The binder covers a stretch of β-sheet on an F5/8 type C domain-containing protein. This surface offers an exposed strand edge to pair with, a patch of aromatic side chains, and separate acidic and basic spots.

Target sequence: MKKIGEYTCRGRVKRNTTQRITLFDGRFDTGYKVTSFYVLPEDPTVAAEDVTGVLATEPGAATLDWNLGDQRQIAWAGNKSDSSSSTQMTVIDPDNFIVEDLFFYGDNPFGSTSRVNYMITMEKYETTDWRGALAMVRNSAQSSSSTT

Starting design, a 72-residue minibinder: ESLRELSSRELRRLLRRLYREAKRIGGSVTYTFSDGSSIRIDYDPDEKRFHSVKIYNDDDDGDYTEIEFTDQ

A model of the two together, with the target as the first chain:
Amino acid sequence: MKKIGEYTCRGRVKRNTTQRITLFDGRFDTGYKVTSFYVLPEDPTVAAEDVTGVLATEPGAATLDWNLGDQRQIAWAGNKSDSSSSTQMTVIDPDNFIVEDLFFYGDNPFGSTSRVNYMITMEKYETTDWRGALAMVRNSAQSSSSTT
Amino acid sequence: ESLRELSSRELRRLLRRLYREAKRIGGSVTYTFSDGSSIRIDYDPDEKRFHSVKIYNDDDDGDYTEIEFTDQ
């Protein structure tokens, strides 16, 4: 695979919603690797915010049920703050590779604000036939045949 | 219909059309879903490349996701 570019995705969504992020650019020989993933509160001055985010390869896996064993979830981020401190965490599957879509699910289950900010960076790759085919097979197996 | 609910095939077909149209007119195209959300694709005719895609939510003014392209 050859790196051919970078994408930056950033935005704000209502908590407890799933945002589909379409990466398809008209080519079938490209794919993406998530390299960073952050979530931030809507209002940094509000104490006791507990902002979470997950990136998944299909909408059914974009949920509050974090499971690092679920191959459909590829990145997890949290931002917890109180009046005296804040904690940032991010975990990214180092073997992630996306060919079509990401689904971002953001929440703030114990906080008072209603929106979640997020930022994602990705490397864009031109795939070879064998690597592109393998990634498509893995994504199809994760997506389940129930949506054919 | 909504962006979240489209199948992969439907979404690819829509996006191909929007990318082609943005390039044809040398500018920006916007498609609005029935839930009020929208996708905007921006083509830069001077640089002859796509610059960004914006995904607007149905609920608030100004909220959107921006996907910014950096070519190699």

The binder's fourth strand runs along the target's strand edge, making backbone hydrogen bonds with Glu6, Thr8 and Arg10. Its first helix lies across target Arg20, Thr22, Phe24 and Phe28. All structures and binding outcomes here are computed predictions, not measurements. Each step applies edits chosen by a script to the current lead, the best design so far.

## Step 1: Leu11Ile/Asn57Thr

Binder Leu11, in the helix, rests against target Arg20, while Asn57, in the third strand, grazes target Arg12, Val13 and Gln19. The variant is predicted to bind far less avidly than the starting design, and no reliable pose emerges. A β-branched isoleucine may suit the helix poorly, but either edit could be responsible.

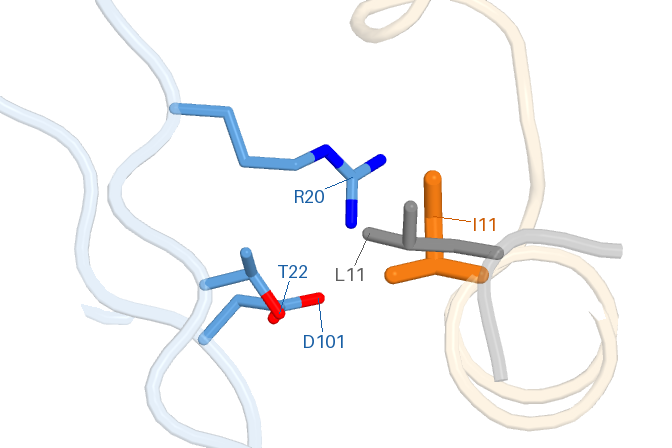
Leu11Ile, with the old side chain in gray, the new one in orange, and target Arg20, Thr22 and Asp101 in blue. Here and below, any dashes link polar atoms that lie close in one sampled model; the text follows the consensus of the predictions, so the two can differ.

## Step 2: Thr70Lys

Binder Thr70, in the fourth strand, pairs through its backbone with target Glu6. Lysine increases the predicted affinity, and this variant becomes the current lead. The pairing holds, and the longer side chain lies along Glu6 and hydrogen-bonds to target Thr8. A positive charge probably suits its acidic neighbor.

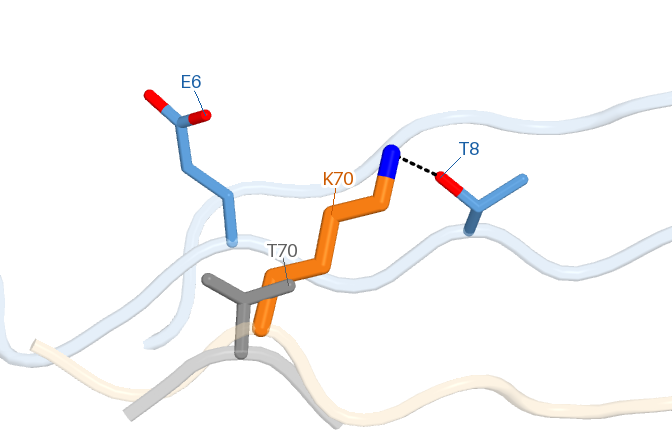
Thr70Lys beside target Glu6 and Thr8.

## Step 3: Ser8Arg

Binder Ser8, at the start of the helix, hydrogen-bonds to target Glu100. The computed outcome for arginine is a gain, and the edit is kept. Arg8 forms salt bridges with target Glu58 and Asp101 and a hydrogen bond to the Thr57 backbone. Reaching this acidic cluster apparently outweighs sitting near the like charge of target Arg20.

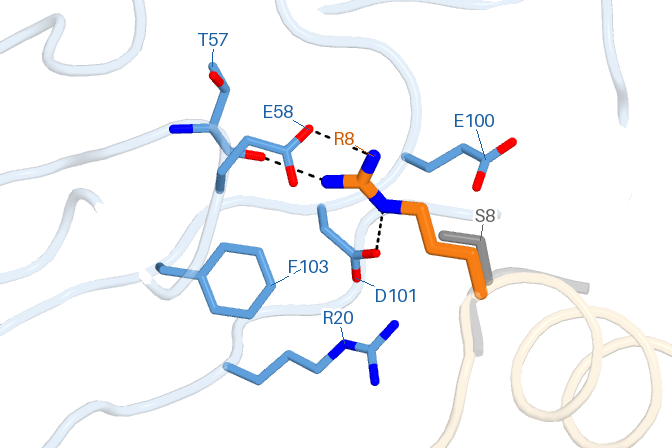
Ser8Arg among target Arg20, Thr57, Glu58, Glu100 and Asp101.

## Step 4: Ser7Ile

Binder Ser7, just before the helix, only brushes target Arg20. Isoleucine is predicted to be strongly destabilizing for binding and is dropped. The variant has no dependable pose to inspect. Serine often caps the start of a helix, so losing that role is one possible cause.

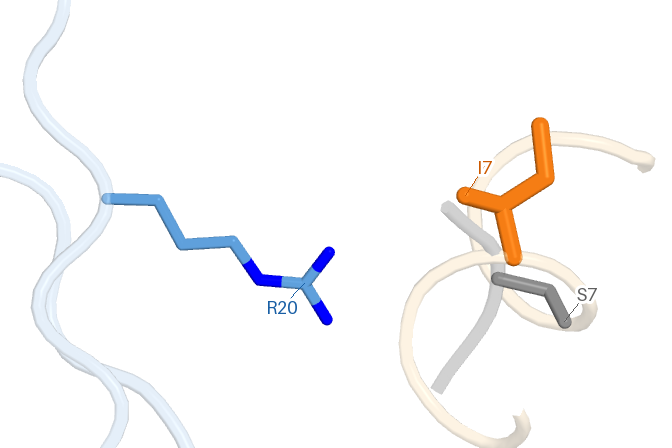
Ser7Ile near target Arg20, with the variant laid onto the earlier design's pose.

## Step 5: Thr65Gln

Binder Thr65, in the fourth strand, touches and hydrogen-bonds to target Tyr118. Glutamine is modelled as unfavorable, so threonine stays. Gln65 keeps those interactions, reaches target Gly11 and Val13, and hydrogen-bonds to Gln19. The added contacts do not explain the loss; perhaps compact, strand-favoring threonine simply fits better.

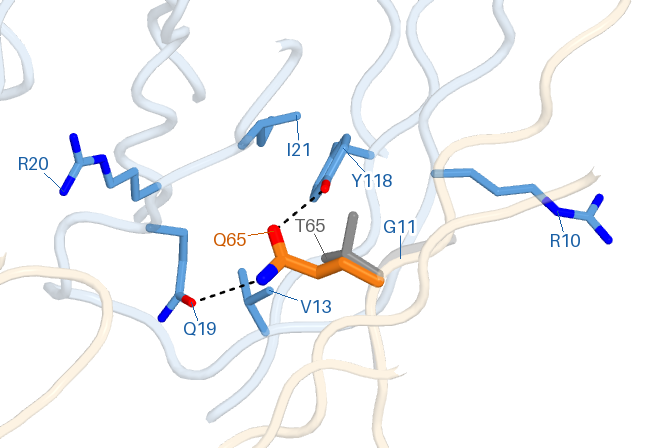
Thr65Gln with target Gly11, Val13, Gln19 and Tyr118.

## Step 6: Leu11Met

Binder Leu11 leans on target Arg20. The methionine variant is expected to bind about as well as the current lead, which stays in place. Met11 rests on the same arginine, suggesting that either nonpolar side chain can cover its hydrocarbon stem.

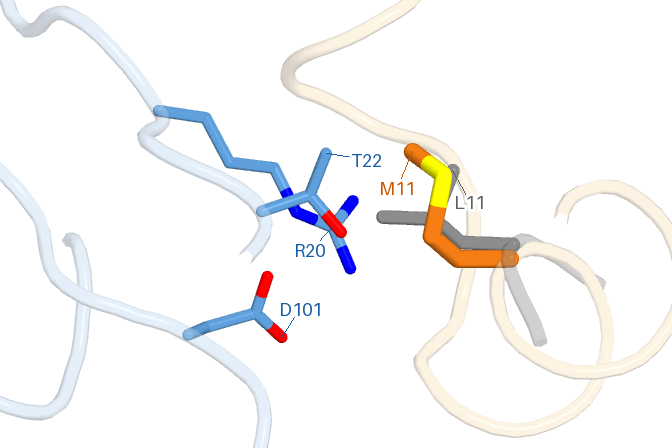
Leu11Met with target Arg20, Thr22 and Asp101.

## Step 7: Leu6Ala

Binder Leu6, in the opening loop, hydrogen-bonds to target Arg20 through its backbone. Alanine leaves the predicted affinity essentially unchanged and is not adopted. The bond survives, so the leucine side chain seems to add little.

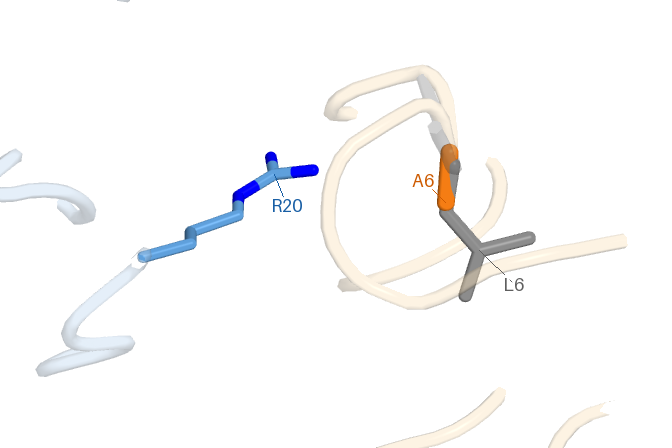
Leu6Ala beside target Arg20.

## Step 8: Arg8Asn/Asp71Val

Binder Arg8 bridges target Glu58 and Asp101, while Asp71, at the end of the fourth strand, skims target Ile4, Gly5 and Glu6. Against the current lead, the computed outcome is a large loss, with no trustworthy pose. Removing the salt bridges is a plausible cause, though this step cannot separate the edits.

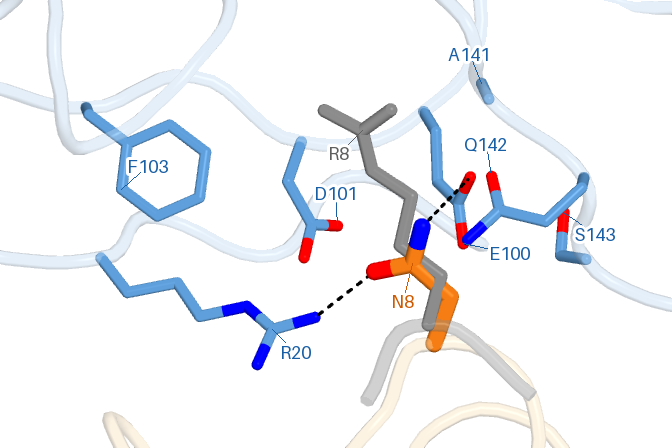
Arg8Asn with target Arg20, Glu100, Asp101 and Phe103.

## Step 9: Asp59Asn

Binder Asp59 sits in a loop, in marginal contact with target Lys14 and Arg115. The edit is predicted to be neutral for binding, and aspartate stays. Asn59 makes no lasting contact with the target, so this charge is probably too peripheral to matter much.

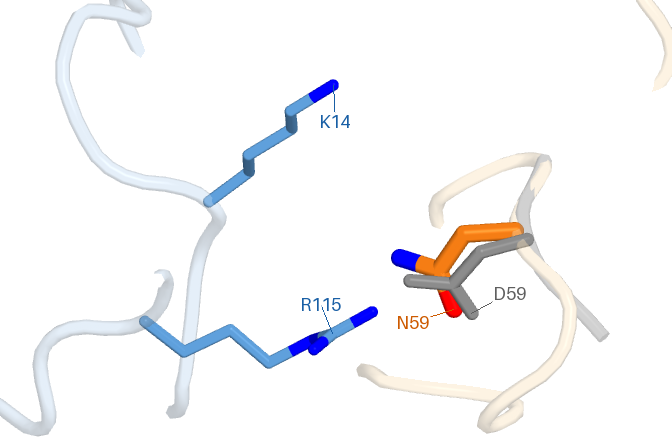
Asp59Asn near target Lys14 and Arg115.

## Step 10: Leu6His

Binder Leu6 meets target Arg20 through its backbone. Histidine is unfavorable in the prediction and is discarded. That bond persists, and binder Tyr64 gains a backbone pairing with target Arg12, but binder Tyr19 loses its hydrogen bond to target Phe24. The Tyr19 bond also vanishes without penalty in step 6, so the contacts leave this result unexplained.

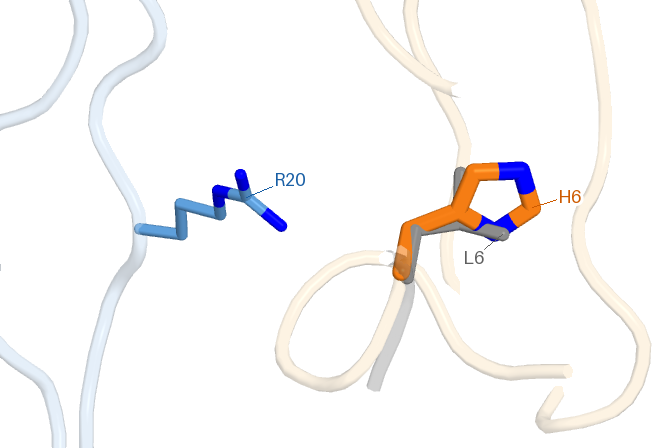
Leu6His beside target Arg20.

## Step 11: Glu66Tyr

Binder Glu66 pairs backbone to backbone with target Arg10. The tyrosine variant is predicted to bind about as well as the current lead and is not kept. Its ring settles against Arg10 while the pairing remains, suggesting that the backbone does most of the work here.

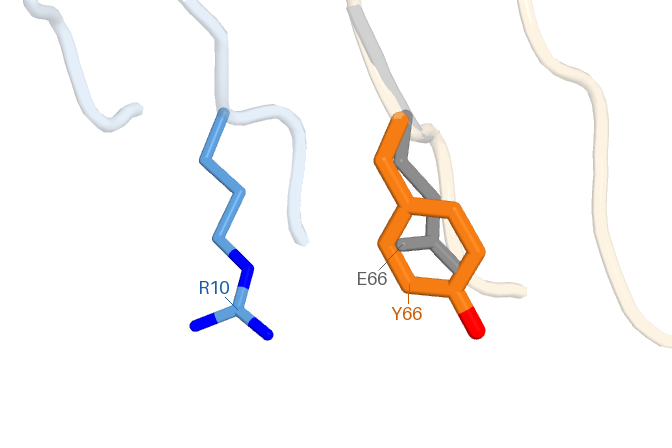
Glu66Tyr beside target Arg10.

## Step 12: Arg8Asn

Binder Arg8, which engages target Thr57, Glu58 and Asp101, now changes alone. Asparagine sharply decreases the computed affinity, so arginine stays. Asn8 hydrogen-bonds to target Arg20 and Glu100, but the salt bridges are gone, and binder Arg16 loses touch with target Phe28. A short, neutral side chain apparently cannot replace arginine's reach and charge.

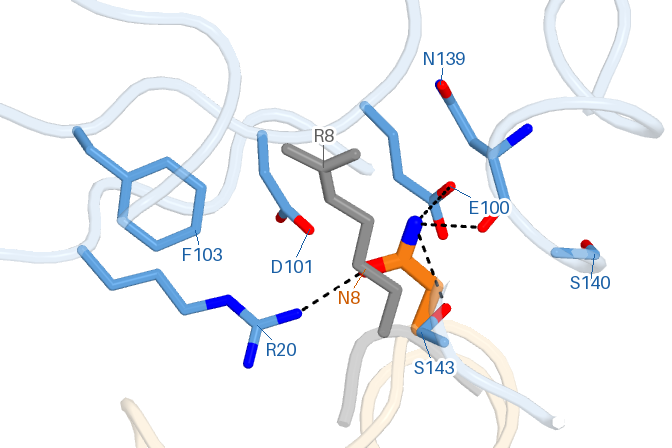
Arg8Asn with target Arg20, Glu100, Asp101 and Asn139.

## Step 13: Tyr64Trp/Glu66Ile

In the binder's fourth strand, Tyr64 grazes target Arg10, Gly11 and Arg12, and Glu66 pairs with Arg10. The predicted outcome is a gain, and both edits enter the current lead. Trp64 pairs with the backbone of target Arg12, Ile66 keeps its own pairing, and binder Asn57 gains a hydrogen bond to target Gln19. Together the edits may steady a longer run of paired strand, but neither can be credited alone.

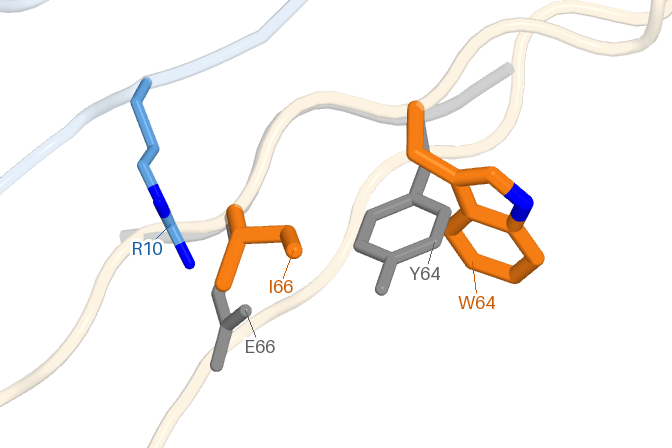
Tyr64Trp/Glu66Ile with target Arg10.

## Step 14: Thr65Gln

Binder Thr65, still against target Tyr118, now has new neighbors on both sides. Here glutamine is computed to be strongly destabilizing for binding and is rejected. It hydrogen-bonds to target Tyr118 and the Arg20 backbone and touches Ile21, while binder Leu3 and Arg4 lose their holds on target Arg20 and Thr18. The longer side chain may crowd out the binder's opening loop.

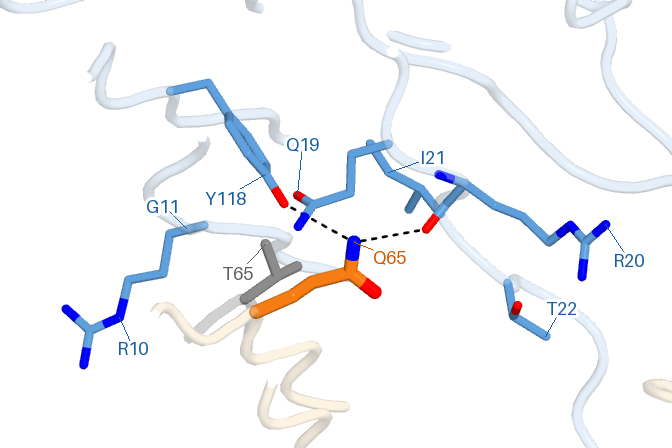
Thr65Gln with target Gln19, Arg20, Ile21 and Tyr118.

## Step 15: Thr65Gln/Gln72Asn

Binder Thr65 contacts target Tyr118, and the terminal Gln72 rests on target Ile4. The pair is predicted to be highly unfavorable, and neither edit is kept. Asn72 still touches Ile4, while Gln65 reaches target Cys9, Gln19, Arg20 and Ile21 as well as Tyr118. The opening loop loses the same contacts as in step 14, pointing to glutamine as the likely cause.

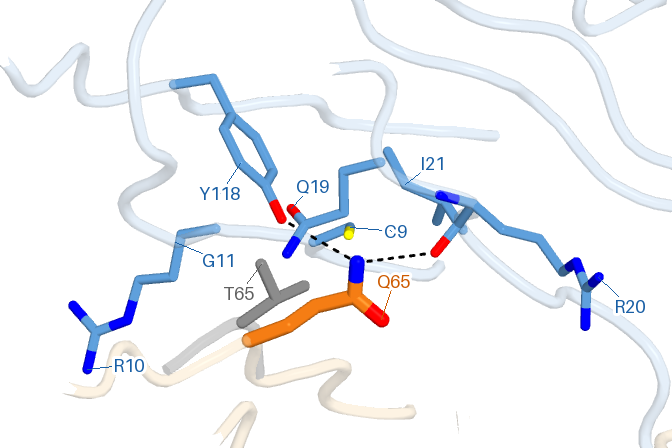
Thr65Gln with target Cys9, Gln19, Arg20, Ile21 and Tyr118.

## Step 16: Gly62Lys/Glu68Thr

Binder Gly62, in a loop, has no steady partner, and Glu68 pairs with the backbone of target Thr8. The variant is expected to bind about as avidly as the current lead, which stands. Thr68 preserves the pairing, and Lys62 only brushes target Arg12. Binder Asp61 loses its salt bridge to target Arg115, perhaps offset by binder Ile66 settling onto target Arg10.

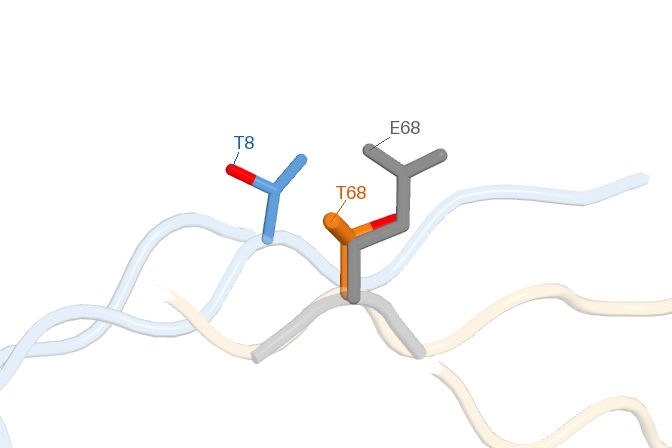
Glu68Thr beside target Thr8.

## Step 17: Gly62Lys

Binder Gly62, with no lasting target contact, now changes alone. Lysine does not appreciably alter the modelled affinity and is left out. It again skims target Arg12, with the same trade of contacts at binder Asp61 and Ile66. This suggests that Glu68Thr makes little difference in step 16.

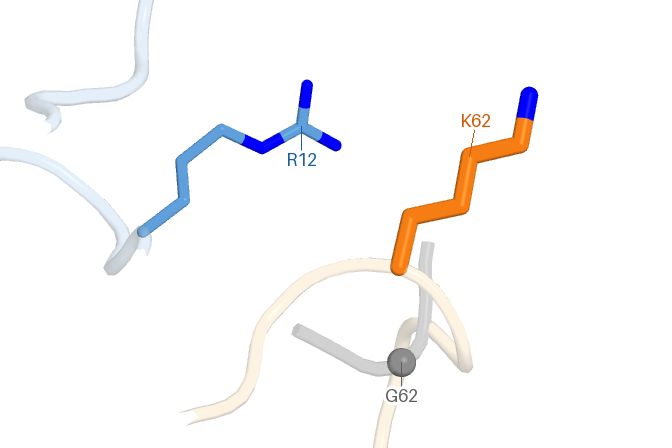
Gly62Lys near target Arg12, with the old binder laid onto the new pose.

## Step 18: Leu3Arg

Binder Leu3 lies against target Arg20 and hydrogen-bonds to it through the backbone. The predicted outcome for arginine is a large loss, so leucine remains. Arg3 keeps these contacts and adds hydrogen bonds to target Gln19 and the Arg20 backbone, while binder Arg8 and Tyr19 give up some contact with the target. Placing a positive charge against Arg20 may cost more than the new bonds return.

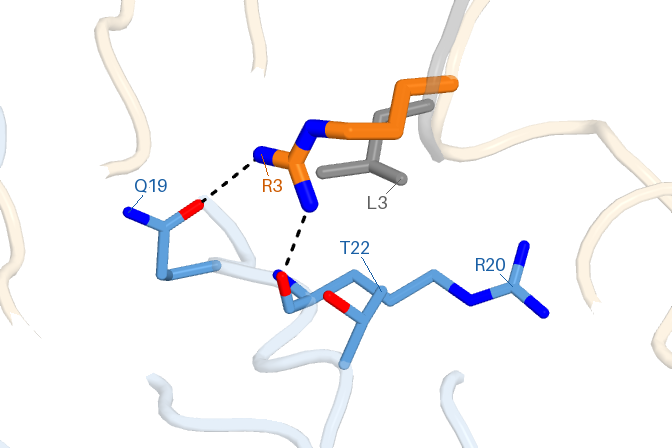
Leu3Arg with target Gln19, Arg20 and Thr22.

## Step 19: Tyr19Lys/Asp63Lys

Binder Tyr19, in the helix, hydrogen-bonds to the backbone of target Phe24 and touches Asp25. Binder Asp63, in the fourth strand, forms salt bridges with target Arg12 and Arg115. The edits are predicted to be severely destabilizing for binding, and no credible pose results. Reversing a charge beside those arginines probably causes repulsion, though losing the tyrosine may also contribute.

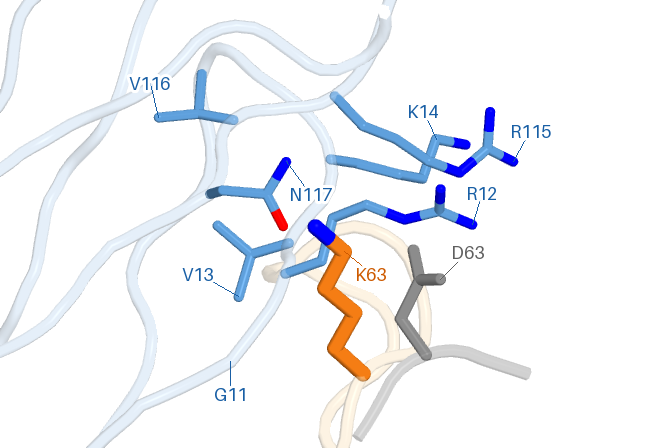
Asp63Lys near target Arg12, Lys14 and Arg115, with the variant laid onto the earlier design's pose.

## What this target wants

The best design is the one from step 13, carrying Ser8Arg/Tyr64Trp/Glu66Ile/Thr70Lys. It is predicted to bind far better than the start, with a confidently modelled interface.

Final sequence: ESLRELSRRELRRLLRRLYREAKRIGGSVTYTFSDGSSIRIDYDPDEKRFHSVKIYNDDDDGDWTIIEFKDQ

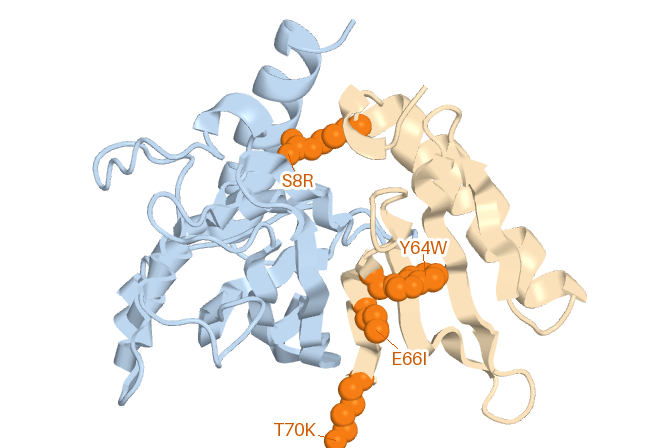
The whole final complex, with the target in pale blue, the binder in pale orange, and side chains that differ from the start as orange spheres.

The predictions favor a binder strand whose positions 64, 66, 68 and 70 pair with the backbone of target Arg12, Arg10, Thr8 and Glu6. Side chains at 66 and 68 have some freedom, and Trp64 with Ile66 is favored as a pair. Lysine is preferred to threonine at 70, although its side-chain contacts do not persist in the final model. Between these positions, the binder keeps a compact Thr65 against target Tyr118 and nonpolar Ile67 and Phe69 against target Tyr7.

The predictions also favor matched charges. The clearest case is a long, positive side chain at binder position 8, reaching target Glu58 and Asp101. Binder Arg12 likewise meets target Glu100, while binder Asp61 and Asp63 face target Arg12 and Arg115. Target Arg20 appears best covered by nonpolar side chains, with leucine at binder position 3 and leucine or methionine at 11. Binder Arg12, Leu15 and Arg16 cover the target's Phe24 and Phe28 patch, though no step tests them.

The edits to avoid, on these predictions, are asparagine at 8, glutamine at 65, arginine at 3, isoleucine at 7 and, less severely, histidine at 6. Several of them make new hydrogen bonds and still fare worse, so an added contact is best judged together with what it displaces and the charges around it.